# Comparing antibody variants against ribosomal protein uL30

The starting design was an antibody Fv directed at uL30, a protein of the bacterial large ribosomal subunit.

Starting design: VH: QVQLVQSGAEVKKPGASVKVSCKASGYNFLIGRINWVRQAPGQGLEWMGDIRMKNGRTQYDKKFQGRVTMTRDTSISTAYMELSRLRSDDTAVYYCARQWYDFSSGYHGAVWGQGTTVTVSS VL: DIQMTQSPSFLSASVGDRVTITCRASQGISGSLAWYQQKPEKAPKRLIYAASNLQSGVPSRFSGSGSGTEFTLTISSLQPEDFATYYCQQRYSVPYTFGQGTKLEIK

Target sequence: MPGKKAAHTKKTPVKAYNRTAHDGKKSGGTVKIKWVVSFISCTDDMRQTIRGLGLRRMHQVVERQDTPAVRGMIHKVRHLVEVVE

Computed backbone of the complex, before any changes:
């Protein structure tokens, strides 16, 4: 019975929010994030979060989809970054 | 409800200093920056600088570098702008302003203080 | 420093008109542009952030567009309460400069 285990599970693909719009539709909700404080004394988890946001250099600005997942990442490193407009 | 309330009008002589306060309420004061913007009579808006509430780090327009000091007191949720060696062309309304991003909703907010009139006259 | 030049500096229009105010940056600002409305003796009010995003609570007749160096604010159907001065501001790099303003009068 291929695919039957998904019928009773709530195993919905987790990546779906901006991917539901990934059908090429305009992303109406974006957020710009600027790296403003060095992560020199931060944990590896926070450093990976910075890289996961797409930030490579101090003072770089990246534009991301404004999803709950991205908001969670920004919140985690909120002492290092700023939301810019 | 986010609110910025500024100190009252000031009259100063050239060469003096002025310190304007901006008391914040209705949000976590440590989030984001407070900007200072001035407007001379009949003129446009002029950005002066800002201060990051979390760590007190400042950015100034170089026009004011050496004369402006922006500080905050986190215990009373208040930002300050001090301008020294006042000249008659520093006569203006001084505003504090805040924009912020709400991590739970993605809301982008903006609020301005009511303005503080500073008059510099000989 | 990035200079912001607004045009026109003064605009007179009738209720119901479509009006457009232009803001030009002296170098690219990557859409980091806000529009403000200021009524006499009041603090400015933000209408648009990040070039095209309508601030919550602002009527939908206001819209912003543009990228790079040229940006516009459009009022699709002018209302009597839209009498004000309008400013653009770039927030791409310090100092975060404003345009000189556009005073809009309603006939």
């Amino acid at each position: 019975m291929p695919g039957k285990k998904a019928a009773h599970t709530k195993k919905t693909p987790v990546k779906a929010y901006n991917r539901t719009a990934h059908d090429g539709k305009k992303s109406g909700g974006t957020v710009k994030i600027k790296w403003v404080v060095s992560f020199i004394s931060c944990t590896d988890d926070m450093r990976q979060t910075i890289r996961g946001l797409g930030l490579r250099r101090m003072h770089q600005v990246v534009e991301r989809q404004d999803t709950p997942a991205v908001r969670g990442m920004i919140h985690k490193v909120r002492h290092l970054v700023e939301v810019v407009e | 409800q986010v609110q910025l309330v500024q100190s009252g009008a000031e009259v100063k002589k050239p060469g003096a200093s002025v310190k304007v306060s901006c008391k914040a309420s209705g949000y976590n004061f440590l989030i984001g920056r407070i900007n200072w913007v001035r407007q001379a009579p009949g003129q446009g808006l002029e950005w002066m600088g800002d201060i990051r509430m979390k760590n007190g780090r400042t950015q100034y327009d170089k026009k004011f570098q050496g004369r402006v000091t922006m500080t905050r007191d986190t215990s009373i949720s208040t930002a300050y702008m001090e301008l020294s060696r006042l000249r008659s062309d520093d006569t203006a309304v001084y505003y504090c302003a805040r924009q912020w991003y709400d991590f739970s909703s993605g809301y982008h907010g903006a609020v301005w203080g009511q303005g503080t009139t500073v008059t510099v006259s000989s | 420093d990035i200079q912001m030049t607004q045009s026109p500096s003064f605009l007179s229009a009738s209720v119901g008109d479509r009006v457009t105010i232009t803001c030009r940056a002296s170098q690219g600002i990557s859409g980091s542009l806000a529009w403000y409305q200021q009524k006499p003796e009041k603090a400015p009010k933000r209408l648009i952030y990040a070039a095209s995003n309508l601030q919550s609570g602002v009527p939908s007749r206001f819209s912003g567009s543009g990228s790079g160096t040229e940006f516009t604010l459009t009022i699709s159907s002018l209302q009597p309460e839209d009498f004000a001065t309008y400013y653009c501001q770039q927030r791409y790099s310090v100092p975060y400069t404003f345009g000189q303003g556009t005073k809009l009068e309603i006939k």

All structures and binding outcomes here were computed, not measured. H: and L: mark the antibody's heavy and light chains, and unprefixed residues belong to the target. Numbering runs sequentially along each chain.

In the starting model, CDR-H3 set H:Y101 against V31, D66 and V83, and H:F103 against the helix residues I74, H75 and R78. H:R33 and H:R52 formed salt bridges with E82. The target's last residue, E85, paired with L:R46 and was surrounded by H:H108, L:Y49 and L:A50. Each round was compared with the best design so far, called the parent sequence.

1. So here was the deal with the H:N28->D and H:Y101->W variant: it was predicted to bind better. The tryptophan gave up tyrosine's hydrogen bond to D66, kept V31 and V83, and reached R71 and I74, while H:F103 left I74. Position H:28 made no steady contact either way, so the broader ring was the likelier contributor, though it was not tested alone. Both mutations were kept.

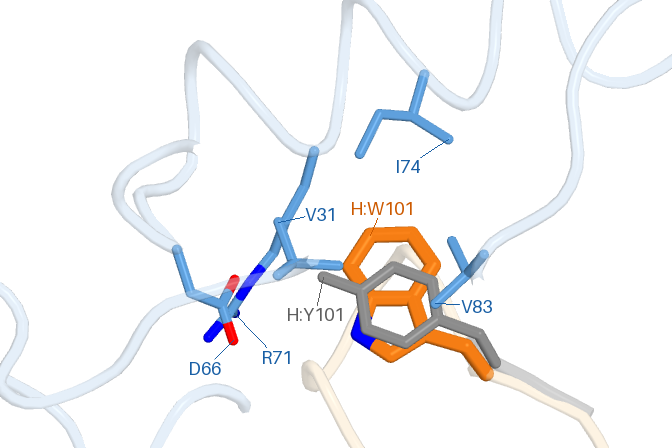
H:Y101->W, with the old side chain gray, the new one orange, and target residues V31, D66, R71, I74 and V83 blue. The close-ups each come from a single predicted structure, whose polar contacts are dashed; the text goes by what most predictions agree on, which may be fewer bonds.

2. The H:K54->L mutation left predicted affinity about the same. In CDR-H2, leucine rested against H79, which lysine had only grazed. H:R52 gained hydrogen bonds to the target backbone, but H:R33 lost its packing against E82, perhaps an even trade. The parent sequence stayed.

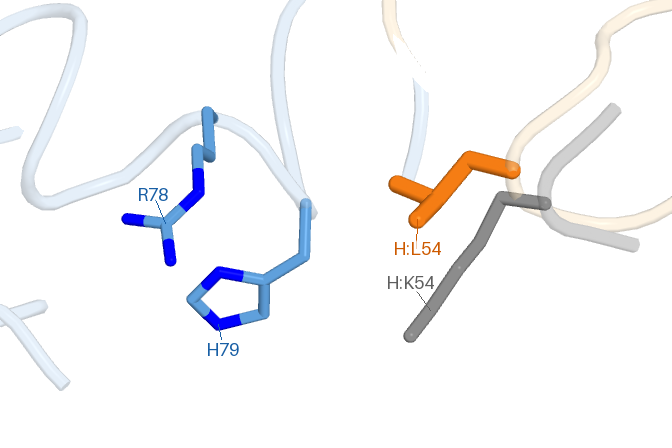
H:K54->L beside target residues R78 and H79.

3. Modelled binding with H:K54->V and H:F103->W improved. Phenylalanine had leaned on H75 alone, whereas tryptophan covered R71, G72 and H75 and hydrogen-bonded to H75. An indole offers a wider face and an NH donor, which plausibly suited this helix. The valine only brushed V37 and H79, and its share was not separated. Both entered the parent sequence.

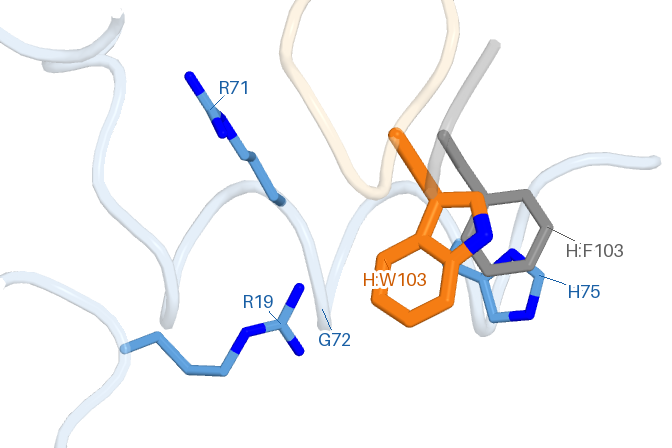
H:F103->W with target residues R71, G72 and H75.

4. The way I read the prediction, H:Q99->R with L:S32->Y was a gain for binding. Both old residues had scarcely reached E85. The arginine formed a salt bridge with it and a hydrogen bond to the V83 backbone, while the CDR-L1 tyrosine lay against K32, V84 and E85. As the pose moved, H:R52 also bonded to the backbone of R78, H79 and V81. Either mutation could have helped, and both were carried forward.

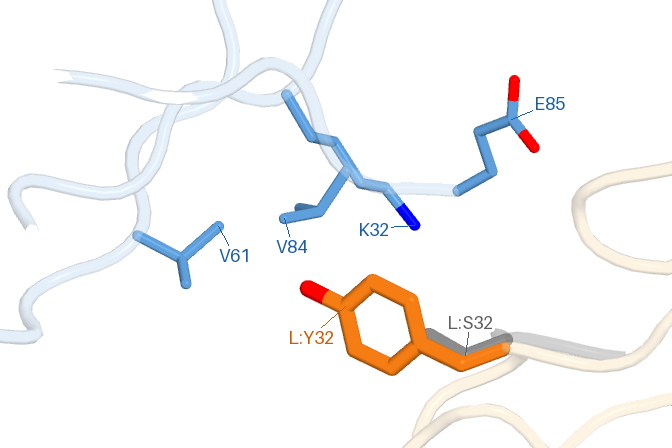
L:S32->Y among target residues K32, V61, V84 and E85.

5. The H:R99->H and H:S104->L changes seemed to hurt predicted binding badly. Histidine, shorter than arginine and mostly neutral, lost the E85 salt bridge and the V83 hydrogen bond. That probably outweighed the new bond from the leucine's backbone to R71. Neither was kept.

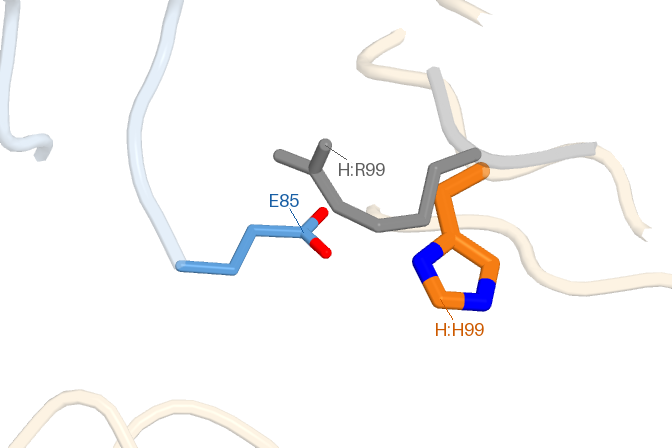
H:R99->H next to target residue E85.

6. The variant with H:S104->W and L:Y32->D was predicted to bind worse. Tryptophan, like serine, hardly met R71. Aspartate made a salt bridge with K32 but gave up the ring's packing across K32, V84 and E85, suggesting that one charge pair was a poor substitute for that coverage. The parent sequence stood.

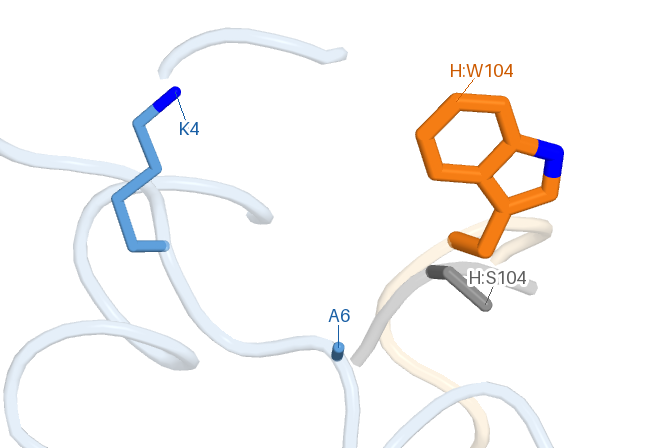
H:S104->W with target residues K4 and A6.

7. The H:W103->F and H:G106->S mutations severely compromised predicted affinity. Phenylalanine settled on I74, H75 and R78, without the G72 contact or the H75 hydrogen bond. Serine added hydrogen bonds to D66 and R71, but replacing a flexible glycine may have strained CDR-H3. Both were dropped.

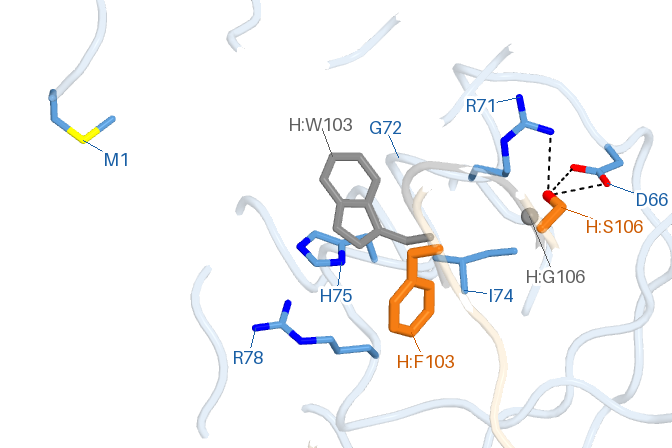
H:W103->F and H:G106->S with target residues D66, R71, G72, I74, H75 and R78.

8. Computed binding with H:Y107->R and H:H108->S worsened. Arginine found a salt bridge with D23 where tyrosine had no steady partner. Serine kept a hydrogen bond to E85 but lost histidine's packing there, and H:R52 lost its bonds to the target backbone. The new charge pair apparently did not compensate, and neither mutation stayed.

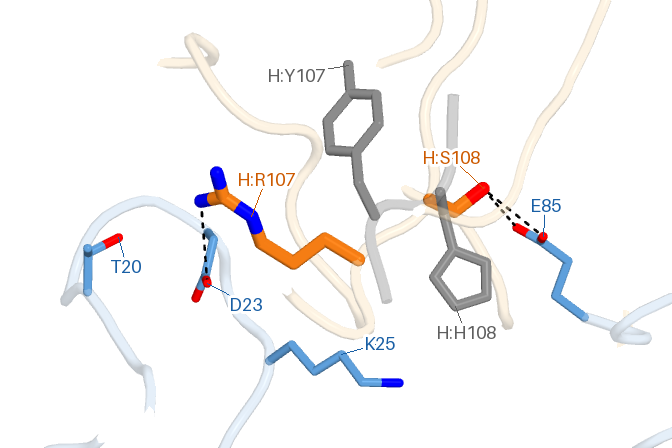
H:Y107->R and H:H108->S with target residues T20, D23, K25 and E85.

9. As I saw it, H:R52->Y with L:Y32->S was a large loss for predicted binding. The CDR-H2 tyrosine retained bonds to the R78 and V81 backbone, but not the H79 bond or the E82 salt bridge. The small serine only skimmed K32 and E85. The cost could not be divided between them, though removing L:Y32 had again accompanied a decline. Both were discarded.

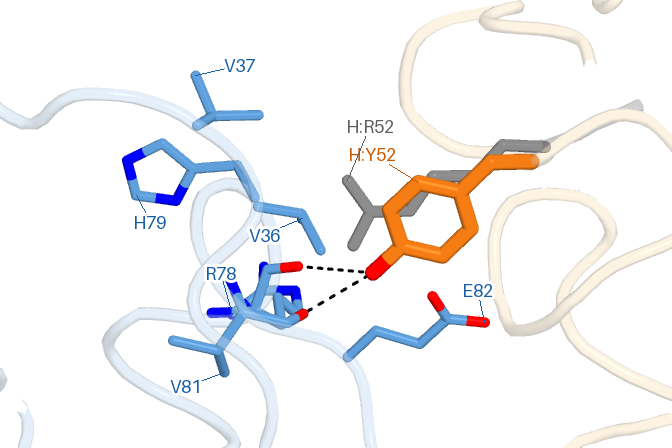
H:R52->Y with target residues R78, H79, V81 and E82.

10. The H:S104->Y change seemed to do next to nothing for predicted binding. Tyrosine made only glancing contact with R71, as serine had, so the added bulk apparently found little to hold. H:V54 settled against H79 without evident benefit, and the parent sequence was retained.

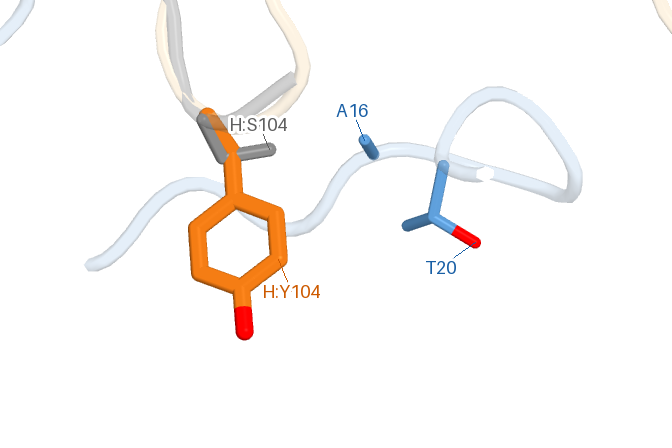
H:S104->Y with target residues A16 and T20.

11. Here was the deal with H:R52->K plus H:S105->F: the variant was predicted to bind far worse. Lysine preserved arginine's contacts except the H79 backbone bond. Phenylalanine lay against Y17, whereas serine had grazed R71. Meanwhile L:Y32 came off K32 and L:Y49 off E85, so the shifted pose may have mattered more than either local change. Neither was adopted.

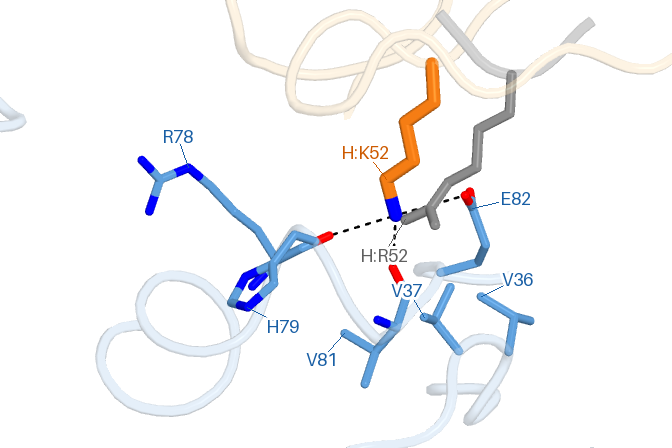
H:R52->K with target residues R78, H79, V81 and E82.

12. The H:D102->G and L:Y49->F mutations sharply reduced expected affinity. Position H:102 had no steady target contact before or after, and the framework ring at L:49 still lay against E85. H:R52 lost bonds to R78 and V81 while H:S104 gained one to R71, but the contacts did not explain so large a drop. Glycine may have loosened CDR-H3. Both were rejected.

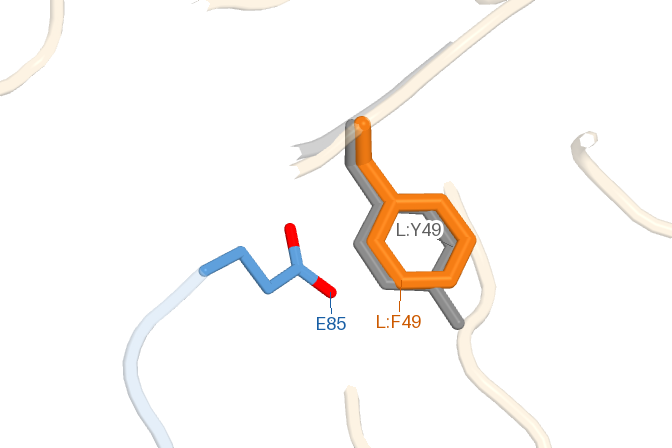
L:Y49->F beside target residue E85.

13. Predicted binding with H:W100->A and H:W101->Y worsened greatly. Tyrosine regained the D66 hydrogen bond but lost R71 and I74, and H:R99, H:W103 and L:Y32 also lost contacts. This fitted a preference for the larger ring at H:101. Yet H:W100, though as marginal to E85 as the alanine, may have braced the loop. The parent sequence kept both tryptophans.

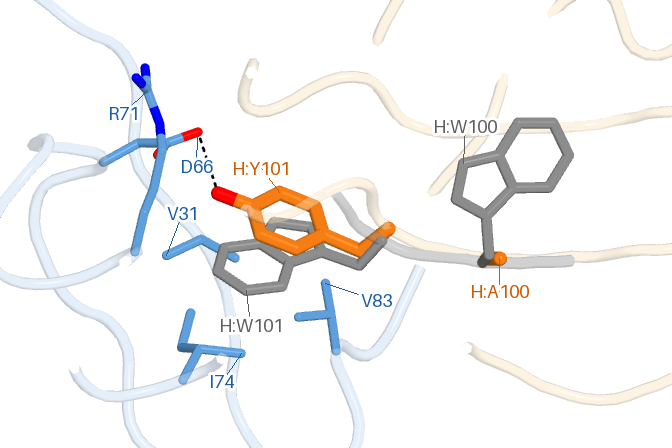
H:W101->Y and H:W100->A with target residues V31, D66, R71, I74 and V83.

14. To my eye, H:W103->Y with H:H108->N was a heavy loss for modelled binding. Tyrosine still met H75 but lost the hydrogen bond to it and the G72 contact. Asparagine let go of E85, as did L:Y49. A new salt bridge from L:R91 to E85 apparently could not make up for losses at both patches, and the pair was set aside.

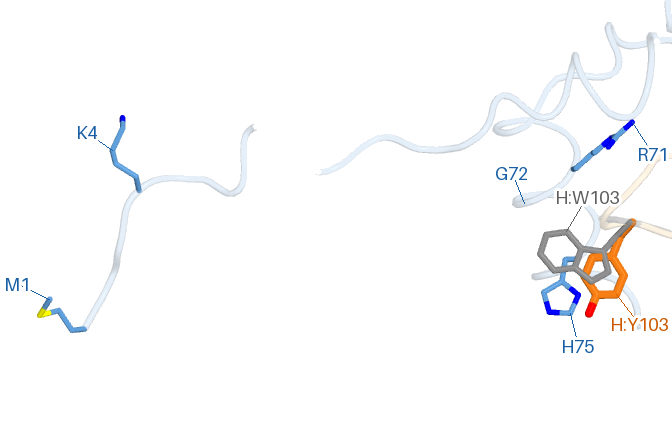
H:W103->Y with target residues R71, G72 and H75.

15. The H:W103->Y and H:Y107->R changes seemed to hurt predicted binding. The new tyrosine again kept only the packing against H75. Arginine reached K25 from a previously idle position, and H:R52 lost its bonds to the target backbone. The drop was smaller than in round 14, possibly because H:H108 remained. Neither was kept.

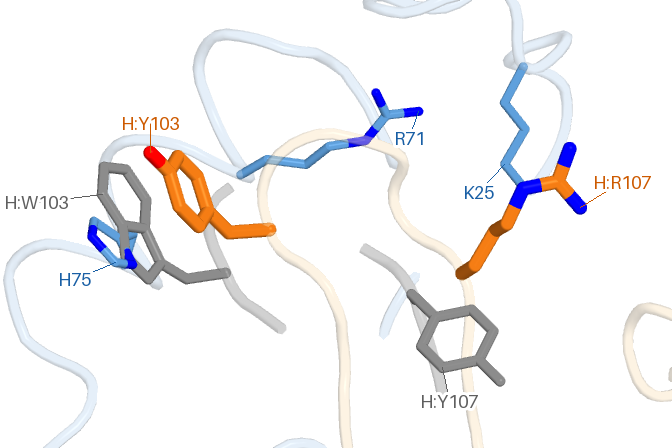
H:W103->Y and H:Y107->R with target residues K25, R71 and H75.

16. The H:R52->I variant was predicted to bind better. Isoleucine gave up the E82 salt bridge and all of arginine's bonds to the target backbone, and nestled against V37. In the shifted pose, CDR-H1 engaged the helix: H:D28 hydrogen-bonded to H79, and H:I31 lay against R78 and H79. Nonpolar packing and the new seating probably outweighed polar bonds that had to compete with water. Arginine was thus dispensable, which cautioned against blaming rounds 9 and 11 on its removal alone. The mutation joined the parent sequence.

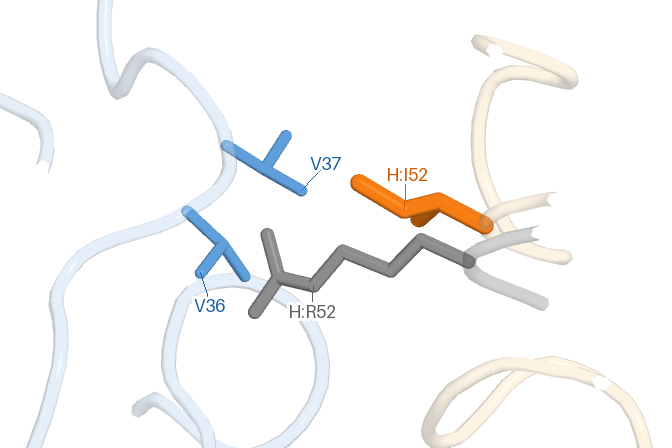
H:R52->I beside target residues V36 and V37.

17. The H:S105->F and L:L33->P mutations compromised predicted affinity. Phenylalanine exchanged a faint R71 contact for packing against H22, and proline lost leucine's slight touch on E85. Despite some new contacts elsewhere, the hydrogen bonds from H:R99 to V83 and from H:H108 to E85 disappeared, and H:W103 left G72. Either the bulky ring or the rigid proline could have disturbed the fit, and both were dropped.

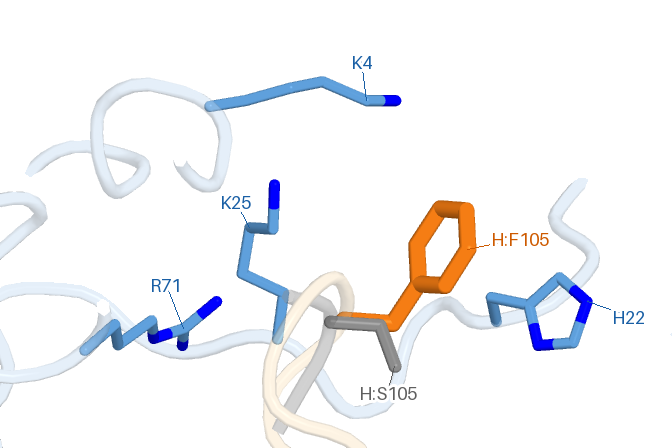
H:S105->F with target residues K4, H22, K25 and R71.

The best design overall came from round 16. It carried H:N28->D, H:R52->I, H:K54->V, H:Q99->R, H:Y101->W, H:F103->W and L:S32->Y. Its predicted binding ranked far above that of the start, and its interface was modelled with confidence.

Final design: VH: QVQLVQSGAEVKKPGASVKVSCKASGYDFLIGRINWVRQAPGQGLEWMGDIIMVNGRTQYDKKFQGRVTMTRDTSISTAYMELSRLRSDDTAVYYCARRWWDWSSGYHGAVWGQGTTVTVSS VL: DIQMTQSPSFLSASVGDRVTITCRASQGISGYLAWYQQKPEKAPKRLIYAASNLQSGVPSRFSGSGSGTEFTLTISSLQPEDFATYYCQQRYSVPYTFGQGTKLEIK

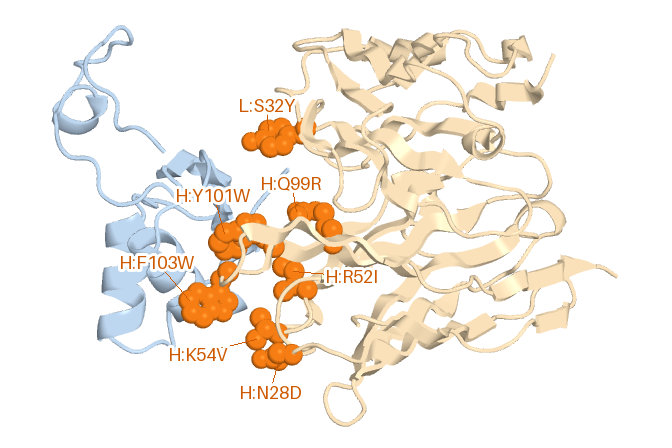
The final complex, with the target pale blue, the binder pale orange, and side chains that differ from the start as orange spheres.

For a binder to this target, the predictions favored two tryptophans in CDR-H3: H:W101 across V31, R71, I74 and V83, and H:W103 along R71, G72 and H75, with a hydrogen bond to H75. Around E85 they favored positive charge from H:R99 and L:R46, together with ring packing from H:H108, L:Y32 and L:Y49. Beside V37 they favored the branched, nonpolar H:I52, with H:V54 alongside, leaving H:R33 to pair with E82 and CDR-H1 to meet R78 and H79.

The predictions disfavored variants with smaller rings at H:101 or H:103, shorter side chains around E85, or phenylalanine at H:105. Variants that added or removed a loop glycine, or introduced a proline, also fared poorly, and neither bulk at H:104 nor arginine at H:107 brought a visible benefit. Most of these preferences rested on paired mutations, and only the gain from H:I52 was isolated.